The starting design is a 63-residue minibinder that lays two helices against the C-terminal region of a DUF433 domain-containing protein from Allokutzneria. All structures and binding effects described here are predictions, and none has been measured.

Target: MLTIDDAAFHLDIPLRAVRSWMRRELVEGVHAERLPLHALVQANFLRSLLKAGLSGTALADVAKDFGQLWPARHELVKAVSRKAKNVDFTQVLDEHVAFVSVDADGLPRAIRLRSYWEQGVAVVVDPRVADGQPVYEQSDVPVRDVVLAFLTGARPIDIAWEHSVQLEDVHGALRVHLELTHL

Starting design: MSKLEYAKARFEILSKFYDTIKDEHDDSKSYKELLEKIEKLMKKIKKLIKKYEKEEKKKKKKK

In silico complex, binder last:
């Protein structure tokens, strides 16, 4: 599972915002070093509210109903619409659900990482796969295996062949790694 | 570890990355974007190294 710092980076959320939401109990995990899937999904929803122009008390009021309304897209729209009438909640919901996959019961299954998707690379976190480490969506190959191979001197073309990953997806993951580690 | 030593270590790591990919015969956008990112980071860190070297010189002159 992701650390708090990595979650903020991969979800494109200011770290101070994530930490503030955790202190205010809008995102679960105040006592954890690593965020469970439902905390990542909470943070992604709060990000969608921020992008729609909510902040402060209005955001907090909408967020308090979030954990009770996971099962259905319609229920999320109803809850959000009741709490903040001046916001385009169709856009908020579309922004949120574009990055969250759900199981047959409508519960969160996996989350897509914006940092990789912005580089054209489909990478997800799924708690049942690689202990919730980032994996390529199509193959479940851990991104860390690709990165570690490069760090030990392997060429991207050889990494792509060895791990059955597209070369452009190797390049994209390396660009994300450089940004994440501040190299 | 000083700021100067840390910046030099970062530059060395990026130089190894650059050497790993610089001679790939690859015209793809994905390759060019990766190479550009490494080059920009190396230039940024090189400027930091020059800055920190000047700061250490000033420290040695002040008593």
């Amino acid at each position: 599972m992701l650390t708090i710092d990595d979650a903020a980076f991969h979800l494109d959320i200011p770290l101070r915002a994530v930490r503030s939401w955790m202190r205010r109990e809008l995102v679960e995990g105040v006592h954890a070093e690593r965020l469970p899937l439902h905390a990542l999904v909470q943070a992604n929803f709060l990000r969608s509210l921020l992008k729609a122009g909510l902040s402060g008390t209005a955001l907090a009021d909408v967020a308090k109903d979030f954990g009770q309304l996971w099962p259905a897209r319609h229920e999320l729209v109803k809850a959000v619409s009741r709490k903040a009438k001046n916001v385009d909640f169709t856009q908020v919901l579309d922004e949120h659900v574009a990055f969250v996959s759900v199981d047959a019961d409508g519960l969160p299954r996996a989350i897509r990482l914006r940092s990789y998707w912005e580089q054209g690379v489909a990478v997800v976190v799924d708690p049942r796969v690689a202990d919730g480490q980032p994996v390529y969506e199509q193959s479940d190959v851990p991104v860390r295996d690709v990165v570690l191979a490069f760090l030990t001197g392997a060429r991207p073309i050889d990494i792509a062949w060895e791990h059955s990953v597209q070369l452009e997806d190797v390049h994209g993951a390396l660009r994300v790694h450089l940004e994440l580690t501040h190299l | 570890m000083s700021k100067l030593e840390y910046a030099k270590a970062r530059f060395e790591i990026l130089s190894k990355f650059y050497d790993t990919i610089k001679d790939e015969h690859d015209d793809s956008k994905s390759y060019k974007e990766l190479l550009e990112k490494i080059e920009k980071l190396m230039k940024k860190i090189k400027k930091l190294i020059k800055k920190y070297e000047k700061e250490e010189k000033k420290k040695k002159k002040k008593k």

The binder's first helix covers target Phe150 and reaches Leu183, while its second follows the target helix running through His171, Arg175 and Leu178. Throughout, residues numbered above 63 belong to the target and the rest to the binder.

We begin with p.Arg10Tyr, p.Glu24Thr, p.Asp26Glu and p.Ser30His. Arg10 hydrogen-bonds to the His182 backbone, Glu24 and Asp26 only graze the target, and Ser30 sits against Glu168, hydrogen-bonding to His171 and, through the backbone, to Arg175. Once these edits are made, the predicted interaction is severely undermined. No reliable pose emerges; histidine may crowd the serine's site, though any of the edits could contribute.

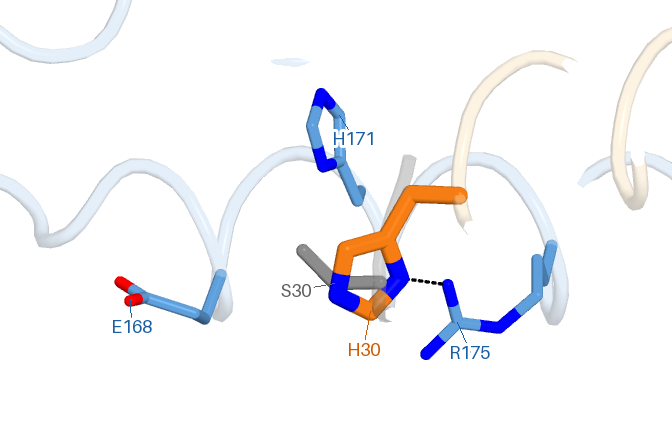
The p.Ser30His edit beside target Glu168, His171 and Arg175, with the old side chain gray, the new one orange and target residues blue. The close-ups each come from a single predicted structure, whose polar contacts are dashed; the text counts only contacts that most of the models share.

The next variant combines p.Thr20Val, at a residue resting on Phe150, with p.Ser30Trp beside His171. Computationally, it binds far less favorably than the running best, still the starting design. Its placement is uncertain, plausibly because an indole needs much more room than serine.

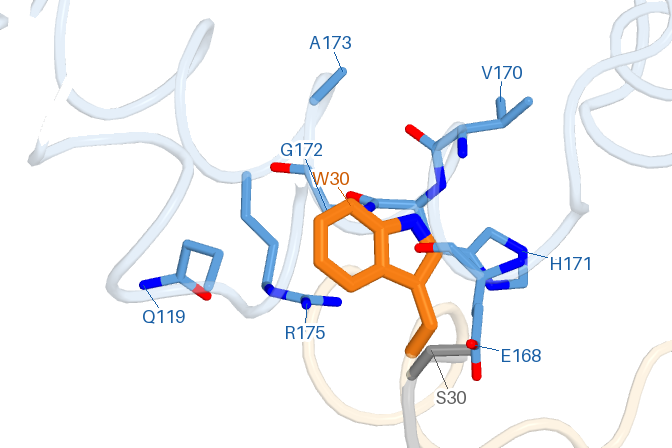
The p.Ser30Trp edit, overlaid on the earlier pose, near target Glu168, His171 and Arg175.

With p.Arg10Ser and p.Tyr31Trp, the edits fall on the arginine that reaches His182 and a tyrosine that leans on His171 and makes a backbone hydrogen bond to it. They leave the modelled hold on the target much looser. There is no dependable pose to inspect, but serine is probably too short to replace the arginine's bond.

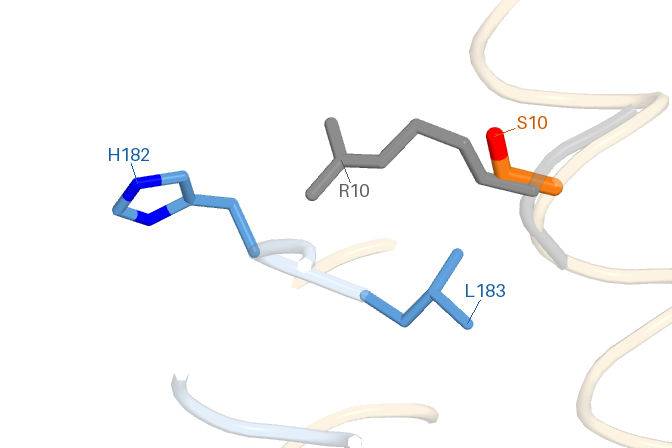
The p.Arg10Ser edit, overlaid on the earlier pose, with target His182 and Leu183.

Next come p.Phe17Ser, p.Glu24Lys, p.Ser30Leu and p.Tyr31Phe. Phe17 nestles among Phe150, Leu151, Leu178 and Leu183, Glu24 lies near Arg155, and Ser30 and Tyr31 engage His171. These edits are expected to lower affinity sharply. The complex is poorly defined; serine would leave a hydrophobic patch uncovered, and lysine could repel Arg155.

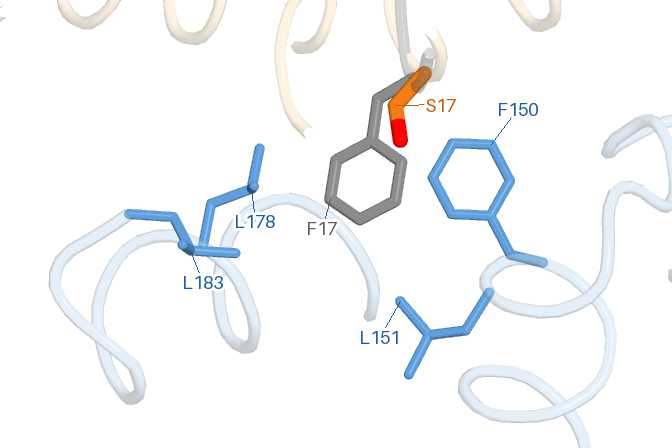
The p.Phe17Ser edit, overlaid on the earlier pose, with target Phe150, Leu151, Leu178 and Leu183.

The binder is then changed by p.Tyr31Ser, beside His171, and p.Leu41Tyr, against Leu178 and Leu183. What follows for predicted binding is impairment. Ser31 keeps the backbone bond but loses the ring's packing, and although Tyr41 touches both leucines, Phe17 loses Leu178. That lost packing seems to outweigh new Glu24 contacts with Pro156, Ile157 and His171.

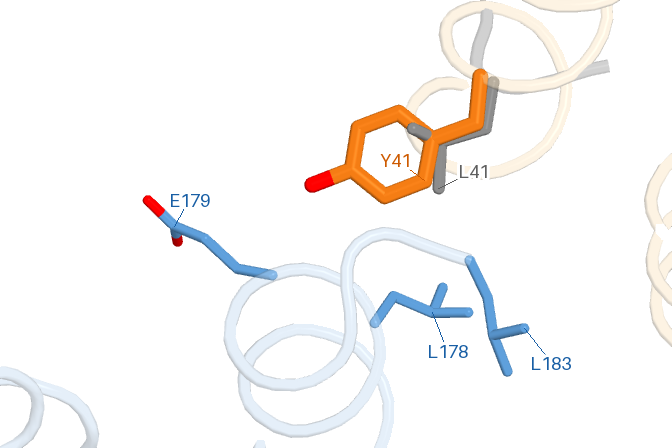
The p.Leu41Tyr edit with target Leu178, Glu179 and Leu183.

Another variant carries p.Leu14Val, p.Phe17Leu, p.Ser30Asp and p.Glu33Ala. Leu14 touches Leu183, Phe17 covers the hydrophobic patch, Ser30 adjoins Glu168, and Glu33 forms a salt bridge with Arg175. With these edits, the computed interaction is greatly weakened. No convincing pose remains, perhaps because smaller side chains cover less surface and aspartate brings like charge toward Glu168.

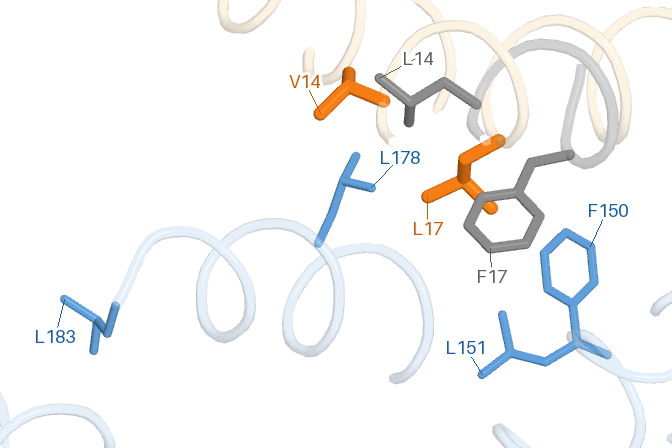
The p.Phe17Leu and p.Leu14Val edits with target Phe150, Leu151, Leu178 and Leu183.

The set p.Leu14Met, p.Ser30Asp, p.Glu33Asp and p.Leu34Gln revisits three of those positions and adds Leu34, which lies against His171, Leu174 and Arg175. In the computation, this binder compares very unfavorably with the running best. It cannot be placed reliably, and a polar amide facing Leu174 is one suspect alongside Asp30.

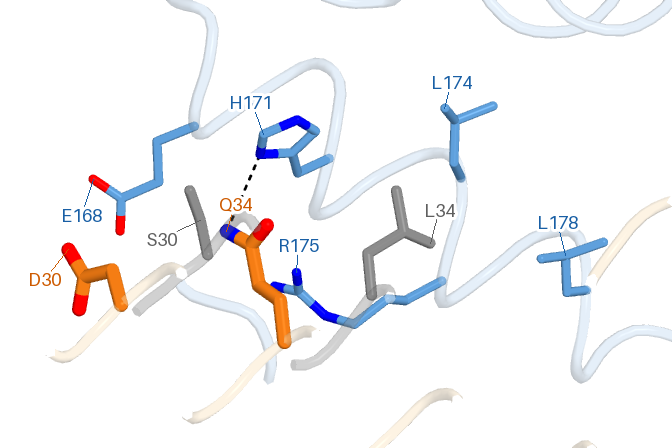
The p.Leu34Gln and p.Ser30Asp edits with target Glu168, His171, Leu174 and Arg175.

Now take p.Tyr6Arg and p.Glu24Asp. Tyr6 makes no lasting target contact, and Glu24 merely brushes Arg155, Pro156 and Ile157. The pair leaves the predicted hold tighter, and this variant becomes the running best. Asp24 forms a salt bridge with Arg155, while Arg6 stays off the interface. The shorter acid probably positions its carboxylate better, though the edits are not tested separately.

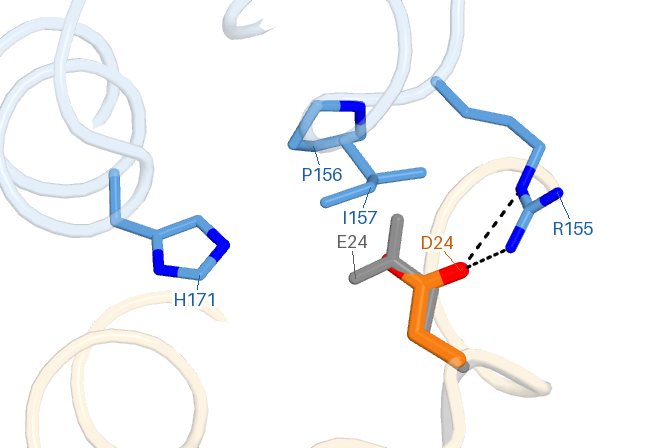
The p.Glu24Asp edit with target Arg155, Pro156, Ile157 and His171.

On this background, p.Arg10Ile and p.Leu41Phe replace two residues touching Leu183, with Leu41 also meeting Leu178. They are expected to reduce affinity substantially. The pose is unresolved, so I can only suggest that isoleucine lacks arginine's reach or that a rigid ring fits awkwardly at 41.

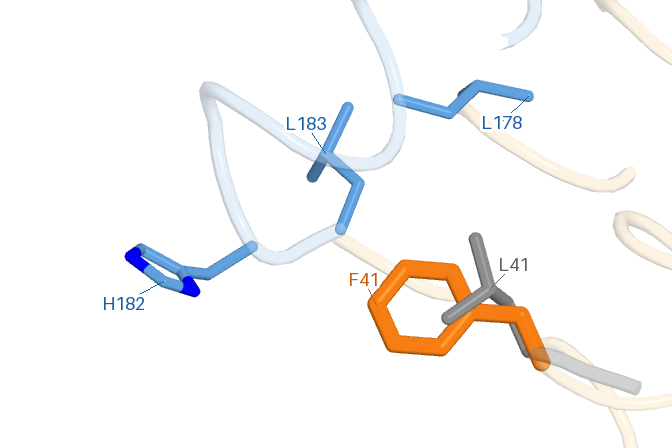
The p.Leu41Phe edit, overlaid on the earlier pose, with target Leu178, His182 and Leu183.

The binder next receives p.Phe17Met, p.Asp23Ser, p.Glu33Leu and p.Leu41Lys. Phe17 contacts Phe150, Leu151 and Leu178, Asp23 has no steady partner, Glu33 pairs with Arg175, and Leu41 meets Leu178 and Leu183. The predicted result is enhanced binding, and all four edits are carried forward.

Lys41 keeps both leucine contacts, adding a salt bridge to Glu179 and a hydrogen bond to the Leu183 backbone. Met17 retains Phe150 and Leu178, Leu33 lies along Arg175 without the salt bridge, and Ser23 grazes Arg155. Elsewhere, Ile13 reaches Leu183, Asp24 gains packing and a backbone hydrogen bond at Ile157, and Ile21 loses Pro156. Lysine's greasy stem and charged tip offer an attractive explanation, but the credit belongs to the set.

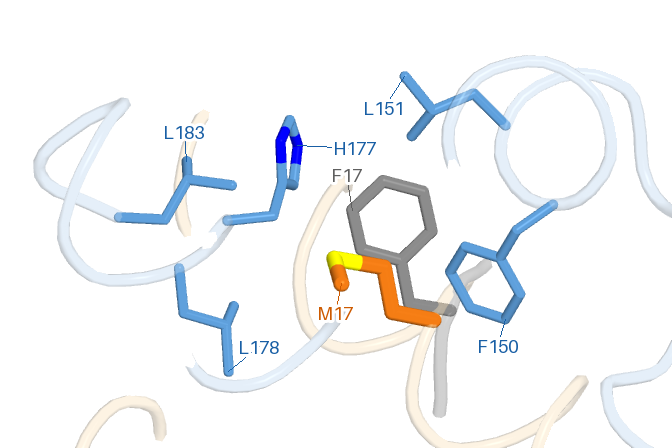
The p.Phe17Met edit with target Phe150, Leu151, Leu178 and Leu183.

Both p.Ser15Glu and p.Lys47Ala alter residues without stable target contacts. Once they are made, the modelled interaction is about the same as in the running best, which stays in place. Neither new residue engages the target, presumably why little changes.

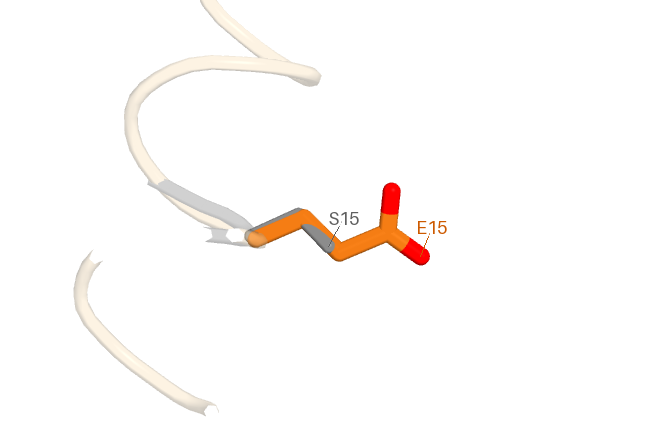
The p.Ser15Glu edit, with no target residue close enough to draw.

With p.Asp24Trp and p.Leu33Gln, the residues replaced are the acid engaging Arg155 and Ile157 and the leucine along Arg175. Computationally, this variant binds far less well than the running best. No trustworthy pose results; tryptophan cannot make the salt bridge, and its bulk may obstruct the approach.

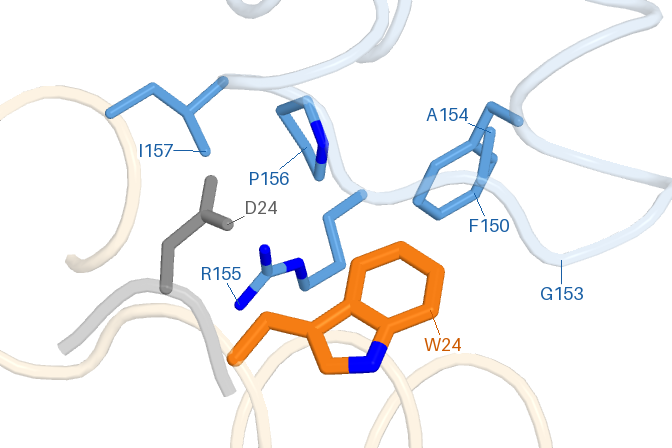
The p.Asp24Trp edit with target Phe150, Arg155, Pro156 and Ile157.

Then come p.Ser23Thr, p.Asp26Glu, p.Leu34Asp and p.Lys41Met. Ser23 and Asp26 are peripheral, Leu34 meets Leu174, and Lys41 pairs with Glu179. These edits leave the predicted hold far looser. Without a credible pose, the likely costs are a charge buried at 34 and the missing amine at 41.

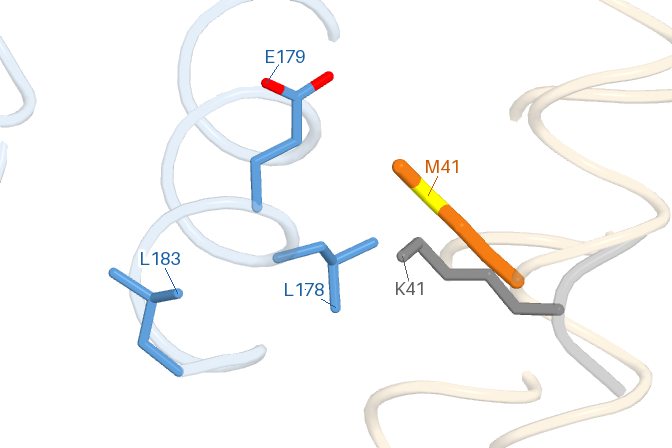
The p.Lys41Met edit with target Leu178, Glu179 and Leu183.

The combination p.Ile21Asn, p.Asp26Glu, p.Ser30Val and p.Leu34Arg involves the isoleucine on Phe150, the peripheral loop aspartate, and two residues against His171 and Arg175. It is expected to lower affinity drastically. The binder has no well-defined position, perhaps because two hydrophobic contacts turn polar and Arg34 would face Arg175.

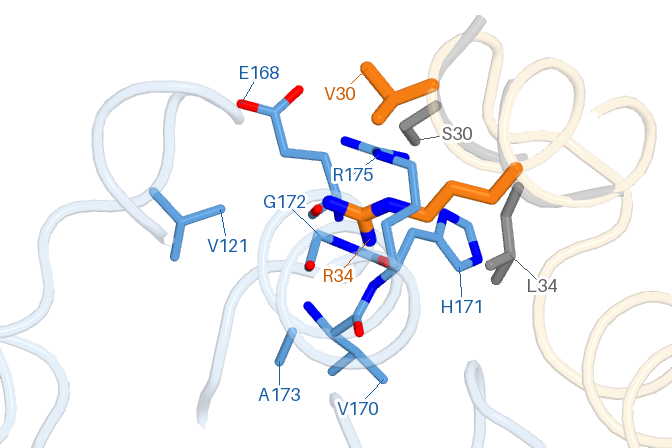
The p.Leu34Arg and p.Ser30Val edits, overlaid on the earlier pose, near target Glu168, His171 and Arg175.

The binder is also changed by p.Thr20Met, p.Ile21Leu, p.Asp24Thr and p.Lys37Ser. Thr20 and Ile21 rest on Phe150, Asp24 pairs with Arg155, and Lys37 spans Arg175 and Leu178 to pair with Glu179. What follows in the prediction is weaker binding. Met20 and Leu21 add Pro156 contacts and Lys41 finds further backbone hydrogen bonds, but Thr24 disengages and Ser37 scarcely reaches the target. The lost salt bridges, with some packing lost elsewhere, probably outweigh the gains.

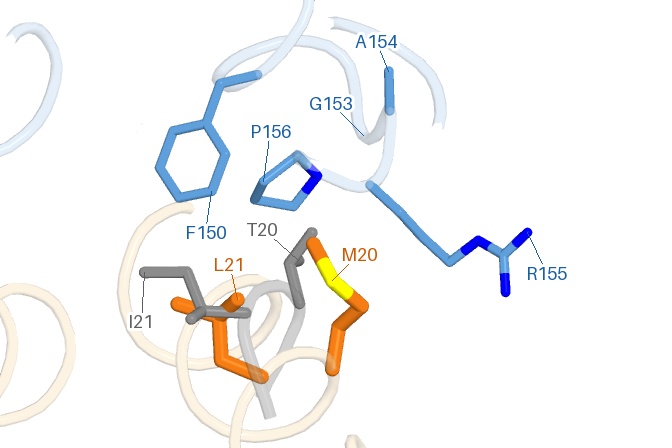
The p.Thr20Met and p.Ile21Leu edits with target Phe150, Arg155 and Pro156.

The best design overall therefore carries p.Tyr6Arg, p.Phe17Met, p.Asp23Ser, p.Glu24Asp, p.Glu33Leu and p.Leu41Lys. It has a confidently modelled interface and is predicted to bind better than the start.

Final design: MSKLERAKARFEILSKMYDTIKSDHDDSKSYKLLLEKIEKKMKKIKKLIKKYEKEEKKKKKKK

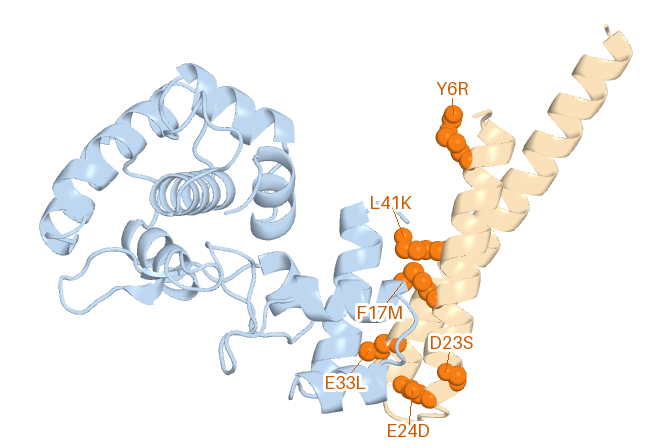
The whole final complex, with the target pale blue, the binder pale orange and side chains differing from the start as orange spheres.

For this target, the predictions favor a hydrophobic center edged with complementary charges. Binder Ile13, Met17, Ile21, Leu34 and Ile38 together cover target Phe150, Leu174, Leu178 and Leu183. At the edges, they favor a short acid at 24 for Arg155, lysines at 37 and 41 for Glu179, and arginine at 10 for the target's C-terminal end. Along His171 and Arg175, the preferred arrangement is a small serine at 30, tyrosine at 31 and leucine at 33.

They argue against larger or acidic residues at 30, polar ones at 34, aromatics at 41, and removing the charges at 10, 24, 37 or 41. Since every variant combines edits, each of these preferences remains an inference.